The target is the peptidase A2 domain-containing protein of SAR202 cluster bacterium Io17-Chloro-G9.

Target sequence, possibly a single domain: MPPFQNPVEIGPPDGSRFQRLIALVDAGITYAVFPAPVLTMLGIEPAWSQIFQSAAGGEQERQMAEIKVRLEGRERTTVCVFGDADSQPALGKHTLETFGLAADEAGQRLVEAGLFLA

Starting nanobody (VHH), numbered sequentially along the chain: QVQLQESGGGLVQAGGSLKLSCTASGLDISDETIGWFRQIARKKREFVASIFAGDGRKNYLDSVKGRFIISRDDAKNTLYLQMNSLKPEDTAVYYCAAIVIDYRGNSAVFYIYWGQGTQVTVSS

Predicted starting complex, target first:
């Protein structure tokens, strides 16, 4: 099943304001990704860099930040990647688990995740 | 359907001023986050300034704070960039950009819309 779309709101870490977006839900990627121009227009500044492995076998360095996210009636801080200007907004596994959610690919919707304590 | 058209670029001496305009059609700029980027040849587009859709908060690139003023006129559906105390390093193509969700039937598509750009050249 292909990734599905889900509404999301994102903004600066202080929760002062939120921009509505439509993101792909893709549990096959680690972090949420948003186009860098979107993040900079919202006043979100890069905080650190992270190296990623690409499907082509090379390494890619991307800037990262913490952002406030509203998703499925919940509001929490999560990590995102500054993506290419033409990249599709996407929610990754880290963000979904931060919200206690998982992707139901067959149902094309978000569901409650099974979470484990040590 | 959505169009952003920049104007007001040109050649200006260092220390001078220019005012750029971006007129929108197909969207209401008062409902959208909209802003300015610039591109120096062979470099990535650089954020310059924006106005946030919700509370109208303005954000600026640090190097232009105090020199550039972003504003909008909702009645004219037009975004402005007043550029004062211009420096040769401000030479670039300036682009207007808007964040838009475009609803199509029972689905939605996310876009960043860009204008065609207007050249600003600052001579020393």
């Amino acid at each position: 099943m292909p990734p599905f779309q889900n509404p999301v709101e994102i903004g600066p870490p202080d929760g002062s304001r939120f921009q509505r977006l439509i993101a792909l839900v893709d549990a096959g990627i680690t972090y949420a990704v948003f186009p860098a121009p979107v993040l900079t227009m919202l006043g979100i500044e890069p905080a650190w860099s992270q190296i990623f492995q690409s499907a082509a076998g090379g390494e890619q360095e991307r800037q990262m930040a913490e952002i406030k996210v509203r998703l499925e009636g919940r509001e929490r801080t999560t990590v995102c990647v500054f993506g290419d200007a033409d990249s599709q907004p996407a929610l990754g596994k880290h963000t979904l688990e931060t919200f206690g959610l998982a992707a139901d690919e067959a149902g094309q919707r978000l569901v409650e995740a099974g979470l484990f304590l040590a | 359907q959505v169009q952003l058209q920049e104007s007001g670029g040109g050649l200006v001496q260092a220390g001078g001023s220019l005012k750029l305009s971006c007129t929108a059609s197909g969207l209401d700029i008062s409902d959208e986050t909209i802003g300015w980027f610039r591109q120096i040849a062979r470099k990535k587009r650089e954020f310059v300034a924006s106005i946030f859709a919700g509370d109208g908060r303005k954000n600026y690139l640090d190097s232009v704070k105090g020199r550039f003023i972003i504003s909008r006129d909702d009645a004219k559906n037009t975004l402005y960039l007043q550029m004062n105390s211009l420096k040769p390093e401000d030479t670039a193509v300036y682009y207007c950009a808007a964040i838009v969700i475009d609803y199509r039937g029972n689905s939605a598509v996310f876009y960043i819309y860009w204008g065609q750009g207007t050249q600003v050249t600052v001579s020393s």

Every structure here, and every rise or fall in binding, is a computational prediction that no measurement has confirmed.

Q: In the binder, CDR1's T33 hydrogen-bonds to target Q19 and CDR2's S50 to the backbone of target M41, and both lie against that methionine. CDR2's F52 covers target R17, F18, Q19 and L42, while CDR3's I112 meets target P35, P37 and V38. What does T33N/S50I/F52Y/I112V do?

A: Computed binding goes down sharply, so the starting design remains the baseline. No reliable pose emerges. Isoleucine cannot supply the serine's hydrogen bond, which may matter, but the four mutations cannot be separated here.

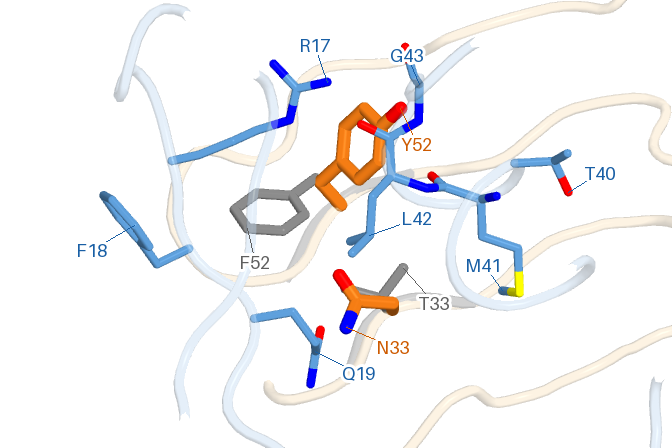
F52Y and T33N are laid onto the earlier pose near target R17, F18, Q19, M41 and L42, with old side chains gray, new ones orange and target residues blue. Each close-up shows one of several predicted models, with close polar atoms joined by dashes; the text counts only contacts that most of the models share.

Q: Near F52, the binder's N59 only grazes target R17 and M41 to G43. In CDR3, I99 touches target Q19, V38 and M41, and F110 touches target L21, P35, V38 and P89. How does F52K/N59F/I99M/F110L fare?

A: The calculation strongly disfavors it, and it is dropped. The binder cannot be placed with confidence. A lysine beside target R17 could cause charge repulsion, though the other mutations may contribute.

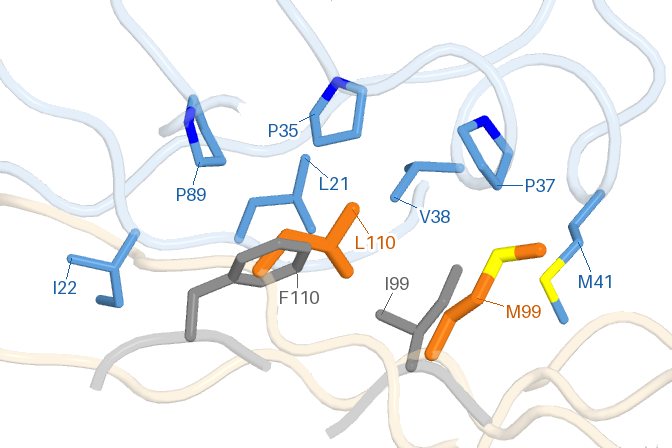
F110L and I99M are overlaid on the earlier pose among target L21, P35, V38, M41 and P89.

Q: R57, in CDR2, lies against target R17, another arginine. What follows from R57T?

A: This design is predicted to bind more tightly and becomes the baseline. Threonine still touches target R17, so the likely benefit is keeping the contact without holding two positive charges together.

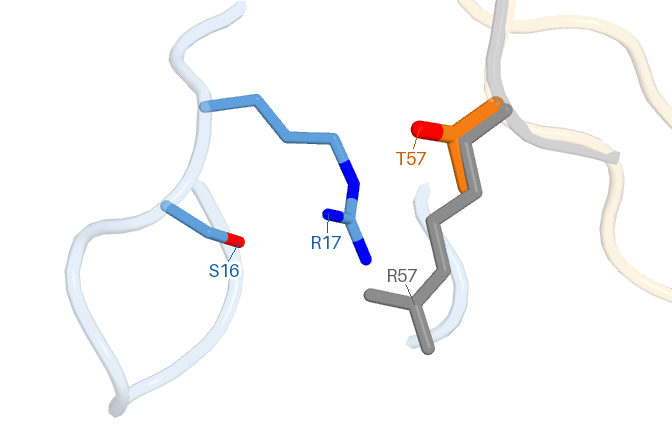
R57T is shown beside target S16 and R17.

Q: What if F52N alone replaces the ring that rests on target R17, F18, Q19 and L42?

A: Computed binding drops steeply, and F52 stays. There is no trustworthy pose to inspect. In this setting, a small polar amide may be unable to make up for the ring's packing.

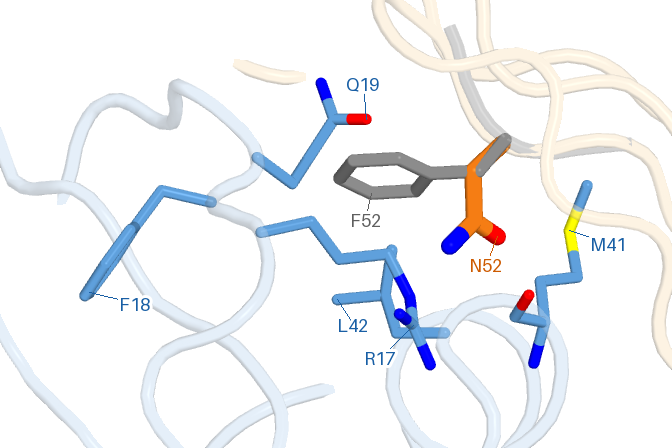
F52N is laid onto the earlier pose with target R17, F18, Q19, M41 and L42.

Q: A97, at the start of CDR3, just brushes target M41. Does A97G matter?

A: It is predicted to bind far more weakly and is discarded. Glycine brushes the same methionine, while binder I101 loses its contact with target R20. These contacts hardly explain so large an effect; perhaps glycine loosens the base of the loop.

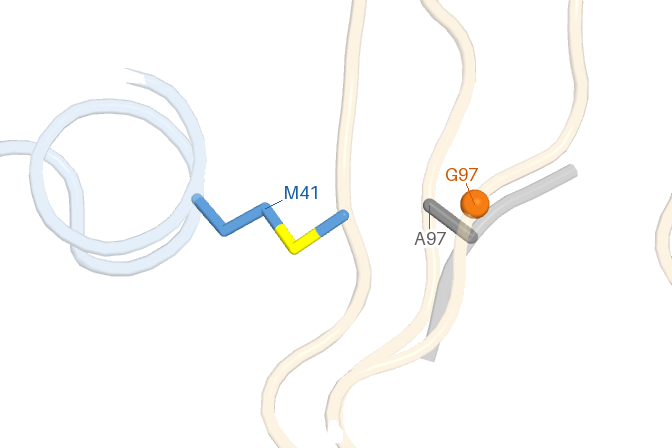
A97G appears next to target M41.

Q: The binder's T57 leans on target R17. What happens with T57S?

A: Computed binding is essentially unchanged, so T57 stays. Serine hydrogen-bonds to target R17, and binder N59 gains a hydrogen bond to the backbone of target T40. Such bonds replace bonds to water, which may be why they bring no net gain.

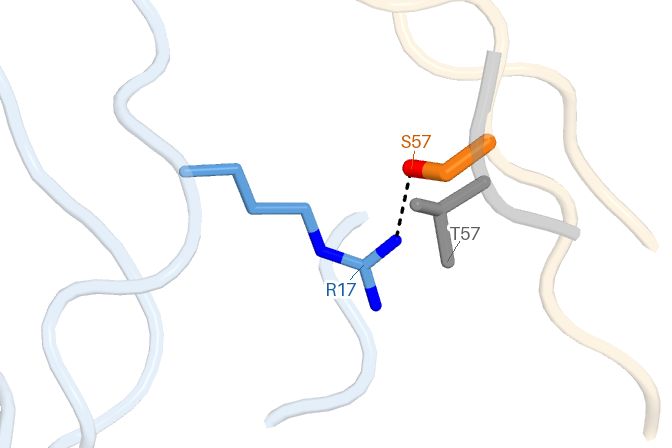
T57S is shown with target R17.

Q: I99 reaches from CDR3 to target Q19, V38 and M41. How does the calculation treat I99G?

A: The design is heavily disfavored and set aside. It yields no dependable pose, but removing the whole side chain probably leaves a gap over hydrophobic target V38 and M41, and may also make CDR3 more flexible.

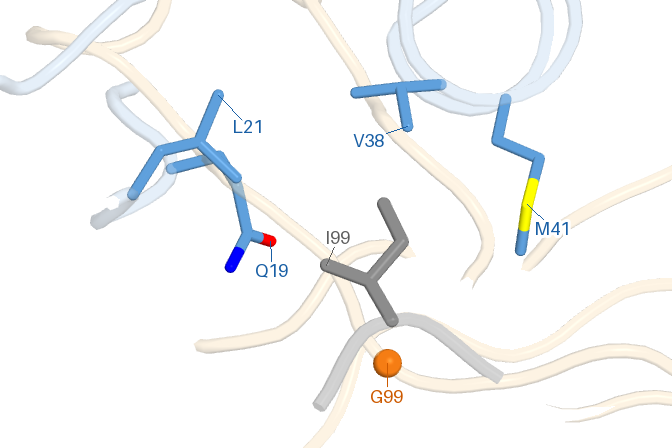
I99G is overlaid on the earlier pose near target Q19, L21, V38 and M41.

Q: The binder's F110 sits among target L21, P35, V38 and P89. What does F110M change?

A: Predicted binding holds level, and the baseline keeps F110. Methionine retains those partners except L21, and its backbone hydrogen-bonds to target Q88. Binder Y103 picks up target I22, while binder I101 leaves target R20. A long hydrophobic side chain seems able to stand in for the ring.

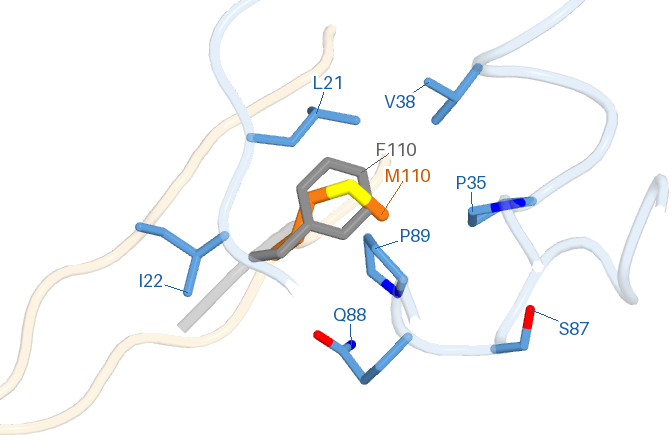
F110M is shown among target L21, P35, V38, Q88 and P89.

Q: The binder's S50 touches target M41 and hydrogen-bonds to its backbone. Where does S50N lead?

A: Computed binding goes down a long way, so serine stays. No convincing pose is found. Asparagine can also donate a hydrogen bond, but it is larger, as is the isoleucine tried earlier alongside other mutations, which suggests there is little room here.

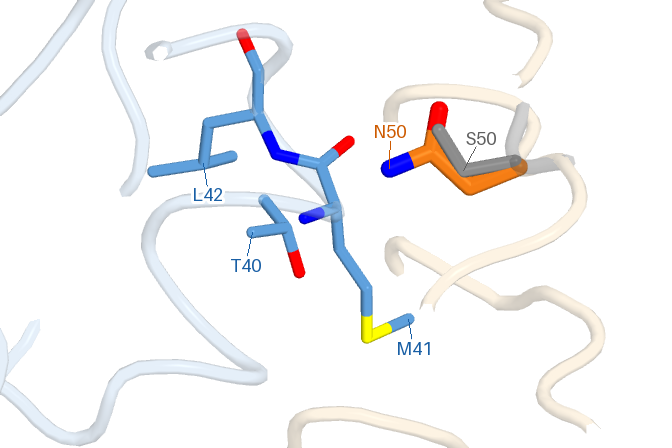
S50N is laid onto the earlier pose beside target T40, M41 and L42.

Q: I112, late in CDR3, contacts target P35, P37 and V38. What comes of swapping it for its isomer, with I112L?

A: The calculation favors it, and the baseline now carries R57T/I112L. Leucine rests on target P37 and V38 and gives up P35. The contacts alone do not explain the gain, though branching farther from the backbone may fit this nonpolar surface more comfortably.

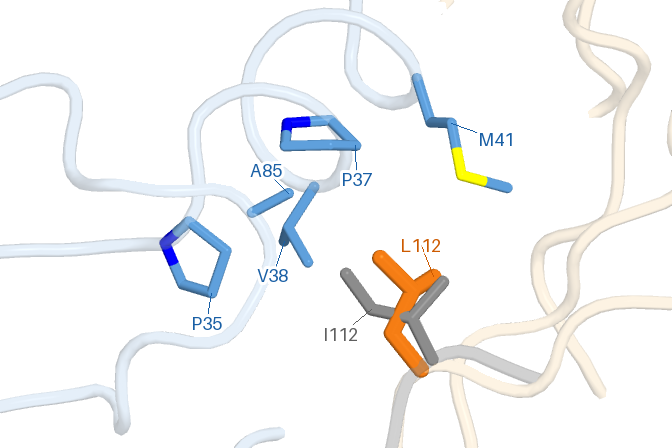
I112L appears with target P35, P37, V38, M41 and A85.

Q: A98, in CDR3, has no lasting contact with the target. What is the effect of A98G?

A: Computed binding stays about the same, and the mutation is not kept. Glycine also has no steady partner, although binder T33 now touches target L42 and binder D55 touches target R17. This position apparently needs its methyl group less than its neighbor A97 does.

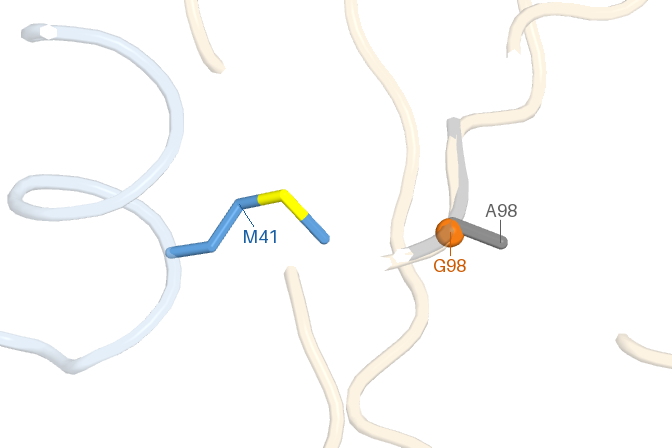
A98G is shown with target M41.

Q: The binder's F52 still spans target R17, F18, Q19 and L42. How about F52T?

A: The calculation has no real preference, so F52 remains. Threonine holds on to target R17 and L42. Binder D55 gains contact with target R17, binder N59 hydrogen-bonds to the backbone of target M41, and binder F110 loses target P35. The ring is evidently dispensable in this baseline, perhaps because threonine keeps some packing while its neighbors compensate.

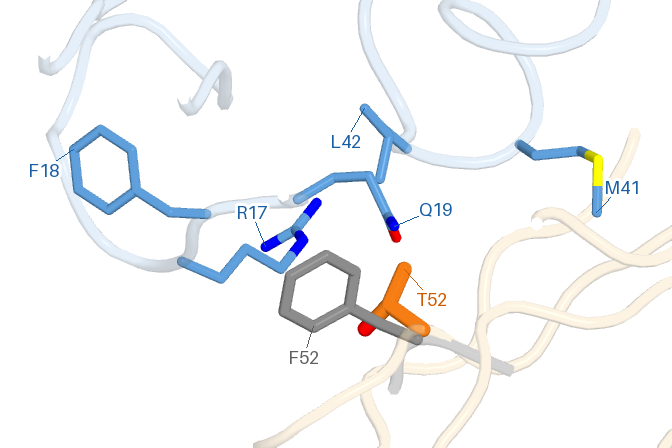
F52T is drawn beside target R17, F18, Q19, M41 and L42.

Q: A108, in CDR3, touches target I22. What does a larger side chain do in A108I?

A: Predicted binding hardly moves, and alanine stays. Isoleucine reaches target P7 as well as I22, but extra nonpolar contact at this spot seems to be worth little.

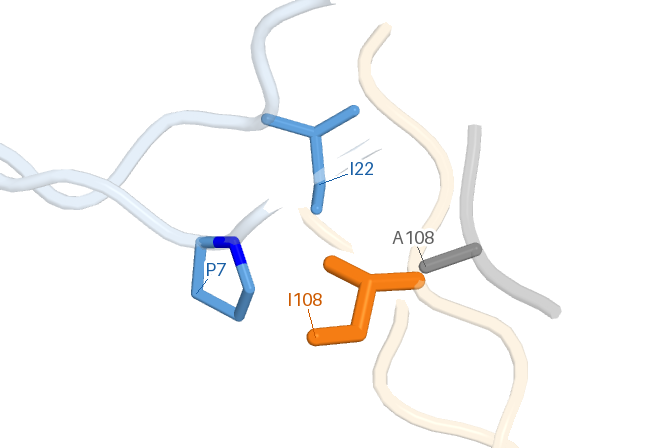
A108I is shown with target P7 and I22.

Q: CDR3's I101 lies along target R20, L21 and I22. What does I101V do?

A: The design is predicted to bind about as well as the baseline, which stands. The shorter valine touches only target L21, suggesting that the other contacts contribute little.

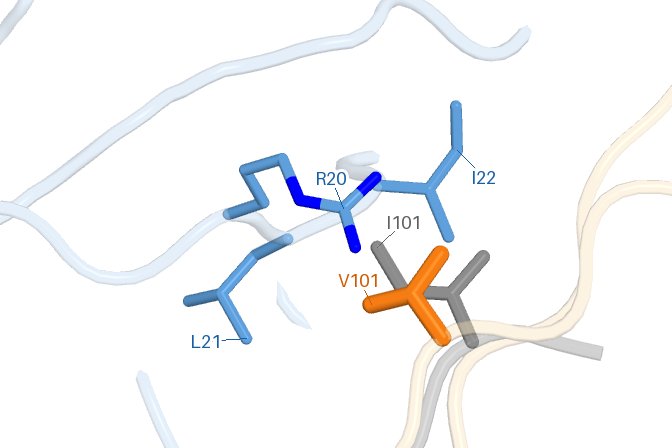
I101V appears alongside target R20, L21 and I22.

Q: Binder F52 covers target R17 to Q19 and L42; binder I99 meets target Q19, V38 and M41; binder I101 follows target R20 to I22; and CDR3's Y111 has no steady partner. What happens with F52N/I99L/I101V/Y111N?

A: Computed binding goes up, and all four mutations enter the baseline. The binder shifts on the target. Its N52 hydrogen-bonds to the backbone of target F18, and its L99 lies on target P37, V38 and M41. Its V101 has no lasting contact, and its N111 only skims target P37.

Elsewhere, binder D55 forms a salt bridge with target R20, and binder F47 and N59 settle against target R17. In the framework, F47 leaves target T40 and M41, and F37 leaves target P37. The new pose may explain why F52N is accommodated here despite being strongly disfavored alone in an earlier baseline. No single mutation can take the credit.

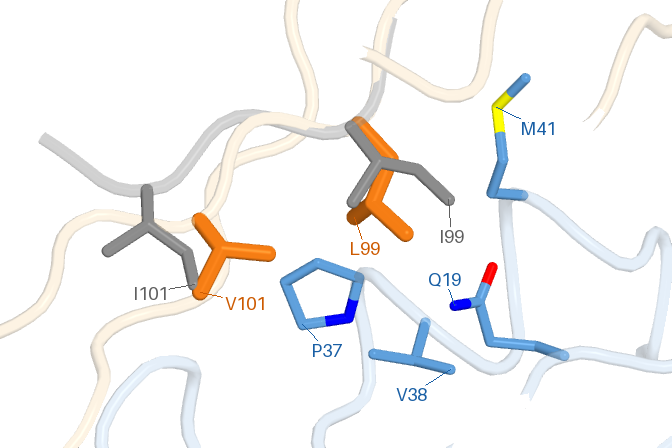
I99L and I101V are shown near target Q19, P37, V38 and M41, with the old binder laid onto the new pose.

Q: In this pose the binder's A108 is in glancing contact with target A85, D86 and Q88. What does A108L bring?

A: Computed binding is much the same, so alanine is retained. The leucine hydrogen-bonds to target Q88 through its backbone, which requires no particular side chain. As with isoleucine, added bulk here appears to offer little.

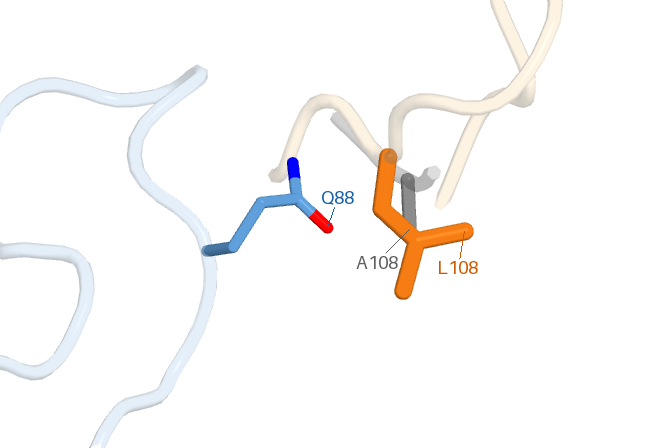
A108L is shown next to target Q88.

The best design overall carries F52N/R57T/I99L/I101V/Y111N/I112L. It is predicted to bind far more tightly than the start, and its interface is modelled with confidence.

Its sequence: QVQLQESGGGLVQAGGSLKLSCTASGLDISDETIGWFRQIARKKREFVASINAGDGTKNYLDSVKGRFIISRDDAKNTLYLQMNSLKPEDTAVYYCAALVVDYRGNSAVFNLYWGQGTQVTVSS

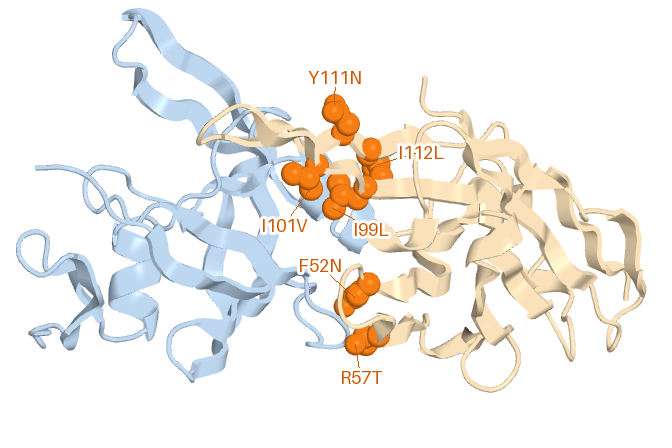
The whole final complex is shown with the target pale blue, the binder pale orange and the side chains that differ from the start as orange spheres.

What, then, does this target want? The predictions favor hydrophobic cover for its P35, P37, V38 and M41. The binder supplies this chiefly through leucines at 99 and 112 and a large nonpolar residue at 110, where phenylalanine and methionine do about equally well in the earlier pose. Binder T33, F37 and A97 help surround target M41.

Along target R17 to R20, the predictions favor a neutral threonine or serine over arginine at binder position 57. The final pose also pairs binder D55 with target R20 and binder N52 with the backbone of target F18, though that asparagine is favored only in combination with other mutations.

The calculation argues against glycine at binder positions 97 and 99, a larger residue in place of S50, and positive charge near target R17. It is largely indifferent to added bulk at binder position 108 or a slight trim at 101, so gaining a contact does not by itself mean tighter predicted binding.